User: The target is the ribonuclease P protein component from a Planctomycetota bacterium.

Target sequence: MHEYVADNKLRKEEKLLTRAQFDVVFKGGRSAGNKRLVVHCIENQLGHPRLGLVVSTRFGNAVERNRFKRRIREVFRTHKSDIGSHDVVVLPSKRPESRTSTFDELGESLMKLIQKLASSDVQPT

Starting binder: EEEDWLFNDPPNNIAMNAIAILLYLEEQGMSTEEALKEAVAFIKEEAKENGLSEKEVEEAIKILIEYFQ

Expert: All structures and effects on binding here are a model's predictions, not measurements.

User: I'm worried that changing the binder's D to E at position 4 and Y to E at 67 might wreck binding. Should I be?

Expert: Yes, binding is predicted to worsen sharply. E4 keeps the salt bridges to target K112 and K116. E67 pairs with target K94 but loses Y67's backbone hydrogen bond there. Losing the aromatic ring may hurt, though neither change is isolated.

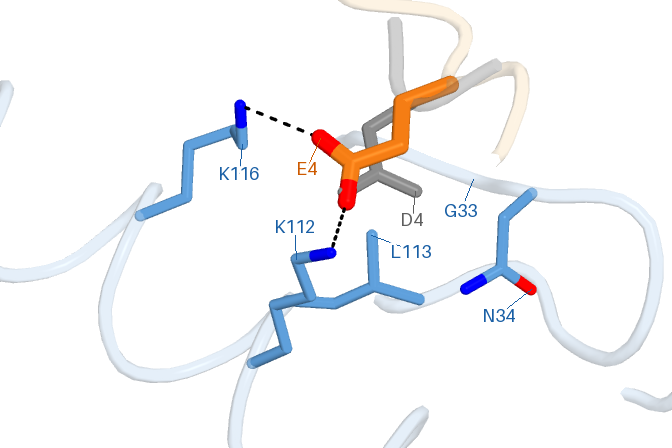
D to E at position 4 near target K112 and K116, with the old side chain gray, the new orange and target residues blue. The close-ups each come from a single predicted structure, whose polar contacts are dashed; the discussion ignores those that don't recur across predictions.

User: Weaker or stronger: the binder with E to R at position 27 and E to K at 49?

Expert: Weaker, by prediction. E27 forms a salt bridge with target K69, whereas R27 brings positive charge near target R65 and K69, so repulsion is plausible. Position 49 has no steady contact either way.

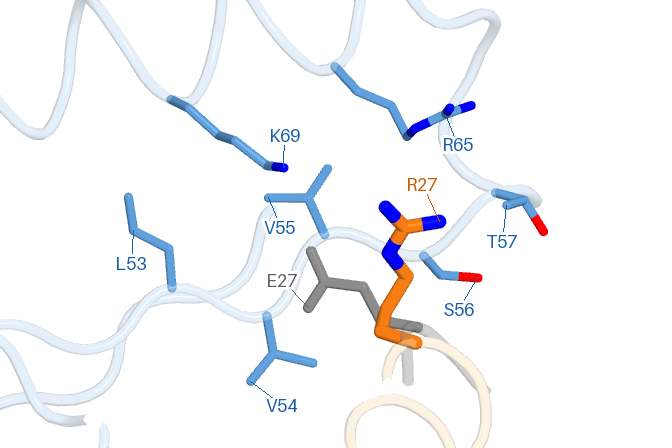
E to R at position 27, with target V55, R65 and K69.

User: Should I expect F to V at position 7 and A to L at 20 to boost binding?

Expert: No, expect little change. V7 keeps the backbone hydrogen bond to target S31 but loses F7's packing. L20 retains target F26, H40 and L91 and reaches V54 and V89, suggesting room for a larger hydrophobic residue.

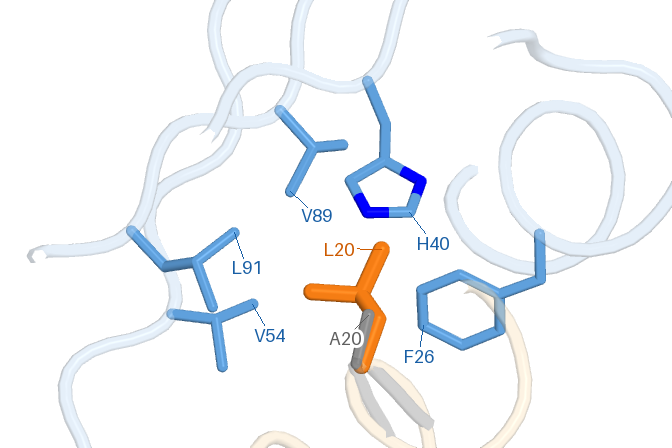
A to L at position 20, with target F26, H40, V54, V89 and L91.

User: Do L to A at position 23 and E to V at 26 make the binder less effective?

Expert: Yes, far less, the model suggests. In the parent, the best design so far, L23 rests against target S56 and L91, and E26 pairs with target R58. The variant cannot be placed reliably, so blaming either loss is guesswork.

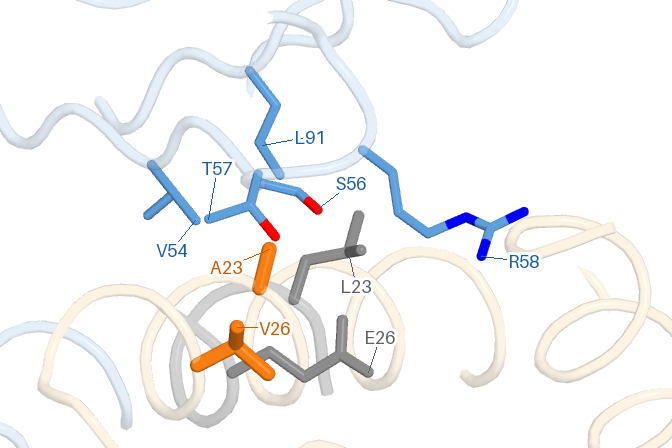
L to A at position 23 and E to V at 26, with target S56, R58 and L91.

User: Should Y to M at position 24 and Y to Q at 67 leave binding intact, or change it?

Expert: The predicted change is for the worse. M24 still fits against target R19, F22 and V54 and adds F26, but loses the hydrogen bond to R19's backbone. Q67 hydrogen-bonds to target K94 without Y67's packing. Either ring could matter.

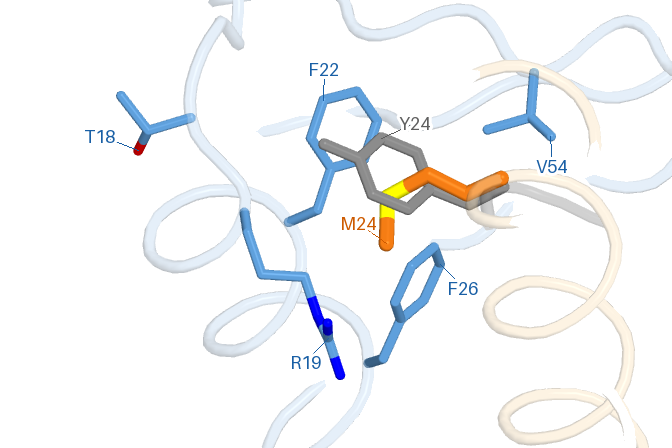
Y to M at position 24, with target R19, F22, F26 and V54.

User: True or false: with D to E at position 4 and I to Y at 21, the variant binds less tightly than the parent.

Expert: False; it is predicted to bind more tightly and becomes the parent. Y21 keeps I21's contact with target F26, and adds packing and a hydrogen bond with target R19. E4 loses the lysine salt bridges here and only grazes target G33 and N34. Y21 looks the likelier contributor, but is not tested alone.

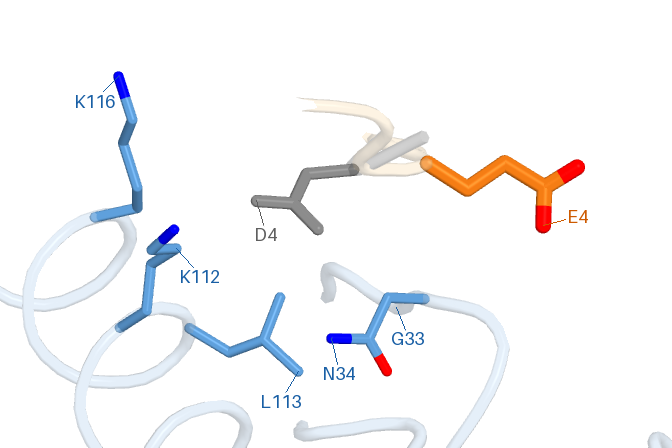
D to E at position 4, with target G33, N34, K112 and K116.

User: Should I worry that E to D at position 3 and N to I at 17 might wreck binding?

Expert: Yes, predicted binding falls steeply, and the variant's placement is uncertain. E3 hardly meets the target, while N17 hydrogen-bonds to target H40 and the backbone of F26 and G29. Isoleucine's side chain cannot do that, which may explain the drop.

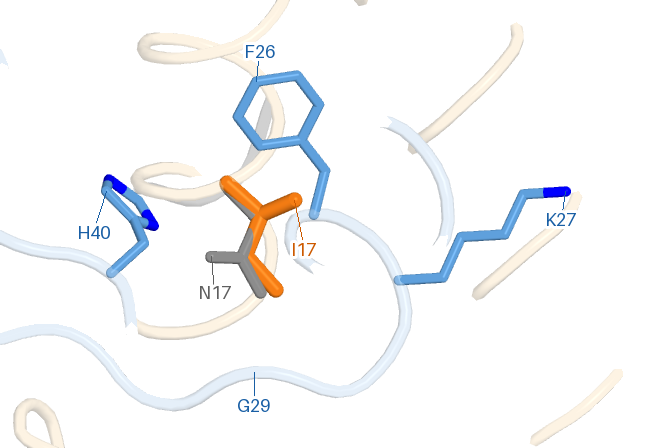
N to I at position 17, overlaid on the earlier design's pose, with target F26, G29 and H40.

User: Weaker or stronger with F to M at position 42 and E to V at 46?

Expert: Stronger in the model, so both carry forward. M42 still touches target F26 and K27, and V46 still touches K27. Elsewhere, binder E45 gains a salt bridge to K27 and binder L25 settles against target R19, so the benefit may be indirect.

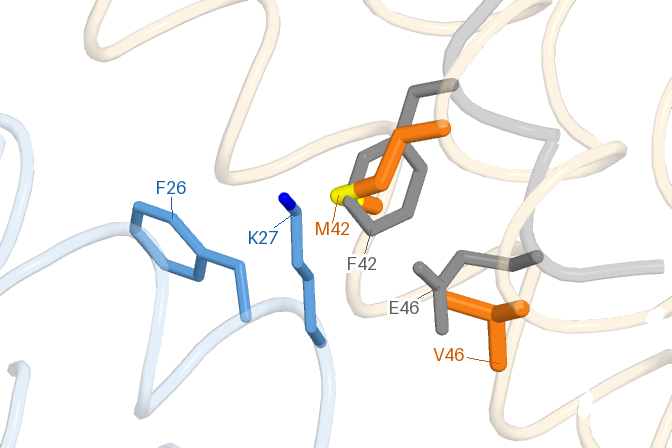
F to M at position 42 and E to V at 46, with target F26 and K27.

User: Should I expect a boost from Y to I at position 24 and E to Y at 45?

Expert: No, expect a large decline. I24 keeps target F22 and V54 but loses R19 and F26, perhaps because it is too short to span that surface. Y45 lies against target K27 without E45's salt bridge, and binder E4 loses its pairing with target K116.

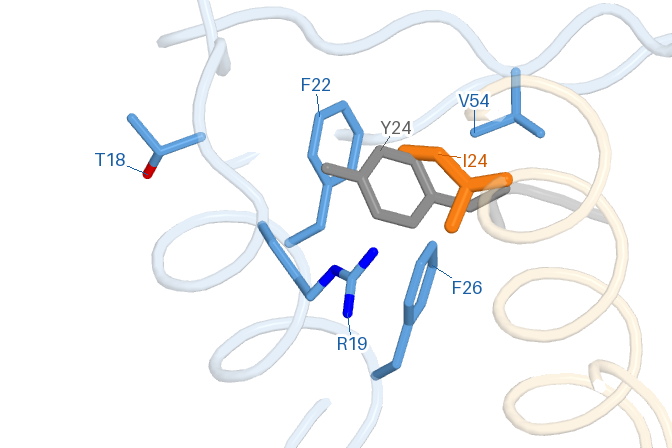
Y to I at position 24, with target R19, F22, F26 and V54.

User: Do E to I at position 3 and E to M at 27 render the binder less effective?

Expert: No, it is predicted to be about equally effective, and the parent stays. Position 3 trades a salt bridge with target R95 for packing on L113 and K116, while binder E4 takes over R95. M27 gives up target K69 for nonpolar contact with V54 and V55.

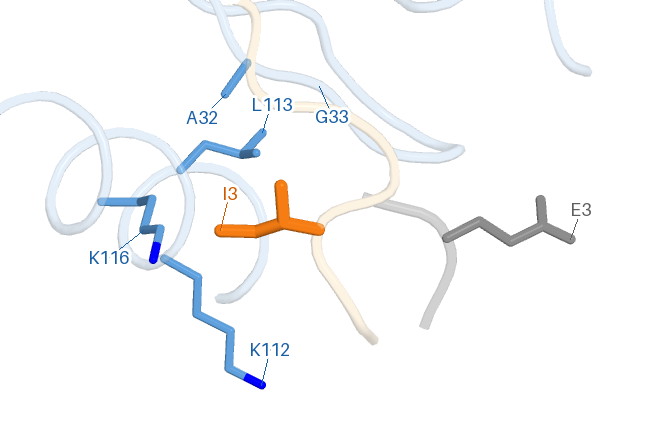
E to I at position 3, with the old binder overlaid on the new pose, near target L113 and K116.

User: Would E to K at position 1 and F to M at 7 leave binding intact, or change it?

Expert: They should leave it intact. E1 only brushes target K35, and K1 has no lasting contact. F7 skims target S31, while M7 bonds to it backbone to backbone, which needs no particular side chain.

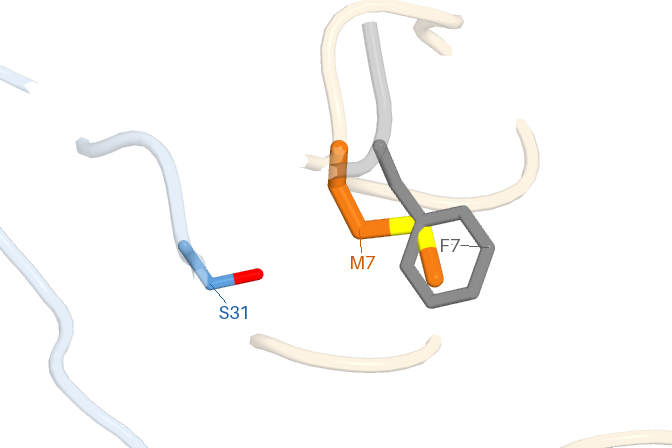
F to M at position 7, with target S31.

User: True or false: L to N at position 25 with E to D at 26 binds less tightly than the parent.

Expert: False; predicted binding is roughly equal. N25 replaces packing on target R19 with a hydrogen bond, while binder Y21, Y24 and E38 lose their polar links to R19. D26 swaps the target R58 salt bridge for hydrogen bonds to S56 and T57. Gains and losses may cancel.

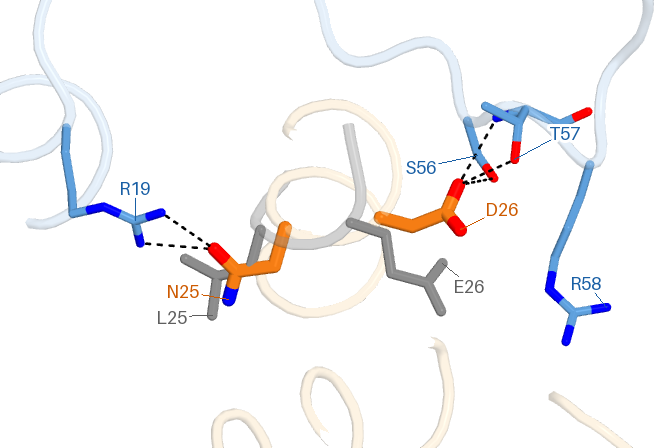
L to N at position 25 and E to D at 26, with target R19, S56, T57 and R58.

User: I'm worried about L to F at position 23 and E to Y at 26. Should I be?

Expert: Yes, binding is expected to weaken. F23 makes fuller contact with target S56 and L91 than L23, but Y26 loses target R58 and scarcely reaches S56 and T57. Position 26 may need an acidic side chain, since aspartate is tolerated.

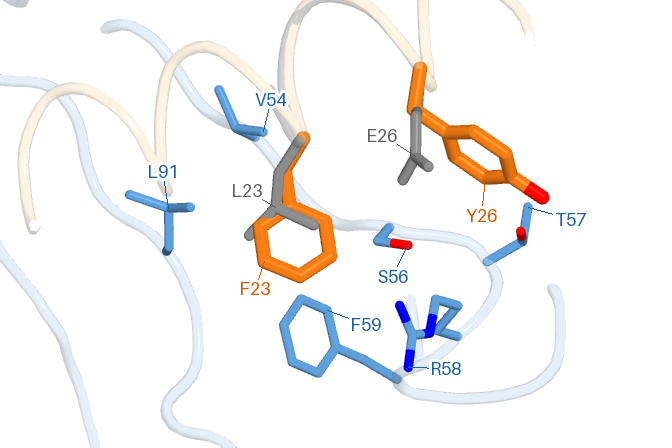
L to F at position 23 and E to Y at 26, with target S56, T57, R58 and L91.

User: Weaker or stronger with E to S at position 1 and N to D at 8?

Expert: Predicted stronger, making this the parent. N8 only grazes target R30, whereas D8 forms a salt bridge with it, and binder F7 now lies against target S31 and A32. S1 has no steady partner, so the new charge pair is the likelier cause.

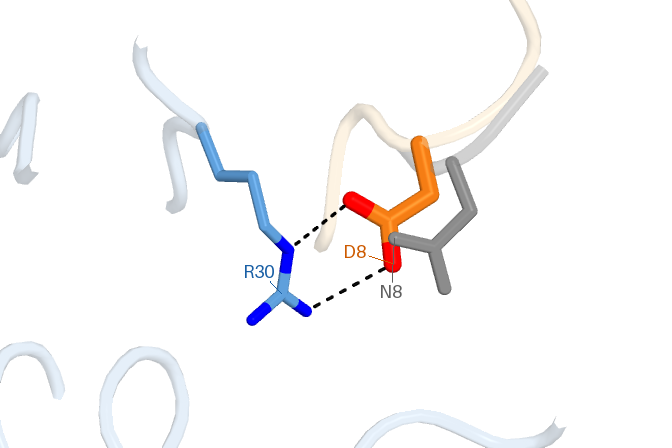
N to D at position 8, with target R30.

User: Should I expect E to Q at position 27 and M to S at 42 to boost binding?

Expert: No, expect about the same. Q27 loses the target K69 salt bridge but hydrogen-bonds to the backbone of L53 as well as V55. S42 lets go of target F26 and K27, suggesting that M42's packing is dispensable.

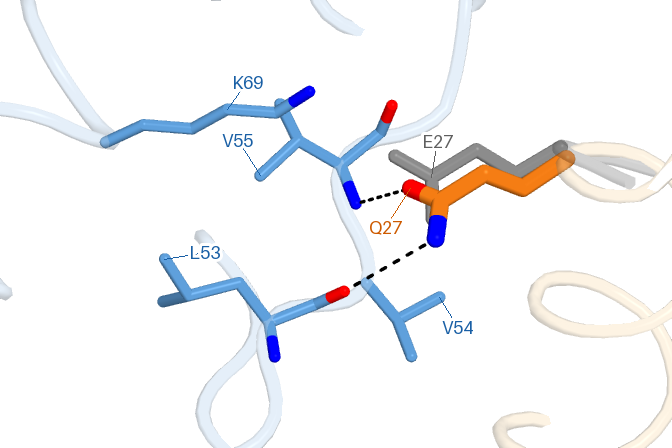
E to Q at position 27, with target L53, V55 and K69.

User: Do E to L at position 2 and F to R at 68 make the binder less effective?

Expert: Yes, according to the prediction. L2 loses E2's salt bridges to target K35 and R36. R68 replaces packing against target R58 with a like charge, and binder E26 loses its pairing with R58. Both changes plausibly spoil the charge match.

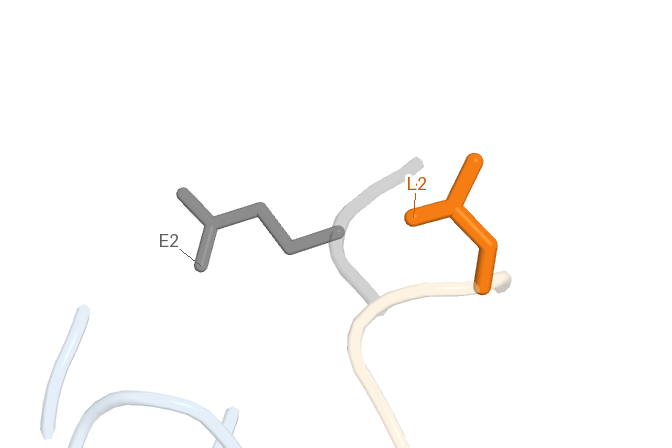
E to L at position 2, with the old binder overlaid on the new pose and no target residue close enough to draw.

User: Which design is best overall, and what does this target want?

Expert: The best is predicted to bind far better than the start, with a confidently modelled interface. It carries S1, E4, D8, Y21, M42 and V46.

Final binder: SEEEWLFDDPPNNIAMNAIAYLLYLEEQGMSTEEALKEAVAMIKEVAKENGLSEKEVEEAIKILIEYFQ

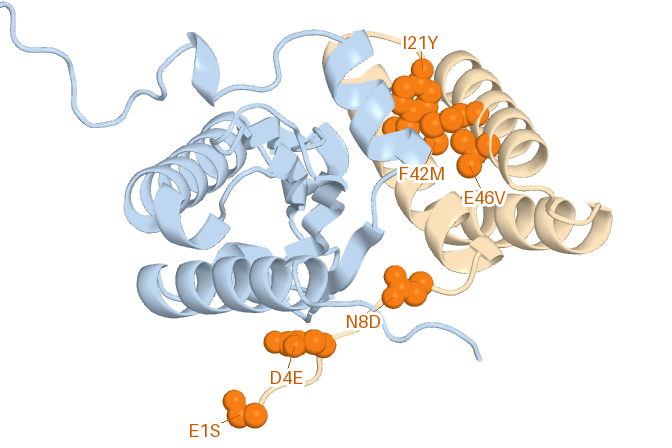
The final complex, with the target pale blue, the binder pale orange and side chains that differ from the start as orange spheres.

The predictions favor a first helix that covers target F22, F26, V54 and L91, using tyrosines at binder positions 21 and 24 and hydrophobic residues at 20 and 23. Binder N17 supplies hydrogen bonds to target H40 and nearby backbone. Binder W5 and F7 pair with target G33 and S31 through their backbones, while Y67 and F68 rest against target K94 and R58.

Around this core, they favor acidic binder residues facing the target's positive charges: position 2 toward K35 and R36, 8 toward R30, 26 toward R58 and 45 toward K27. Positions 1, 7 and 42 look tolerant, and 27 accepts neutral replacements.

They disfavor positive charge at 27 or 68, hydrophobic replacements at 17 or 26, and loss of the ring at 24 or 67. Because every change comes paired with another, these preferences remain inferences.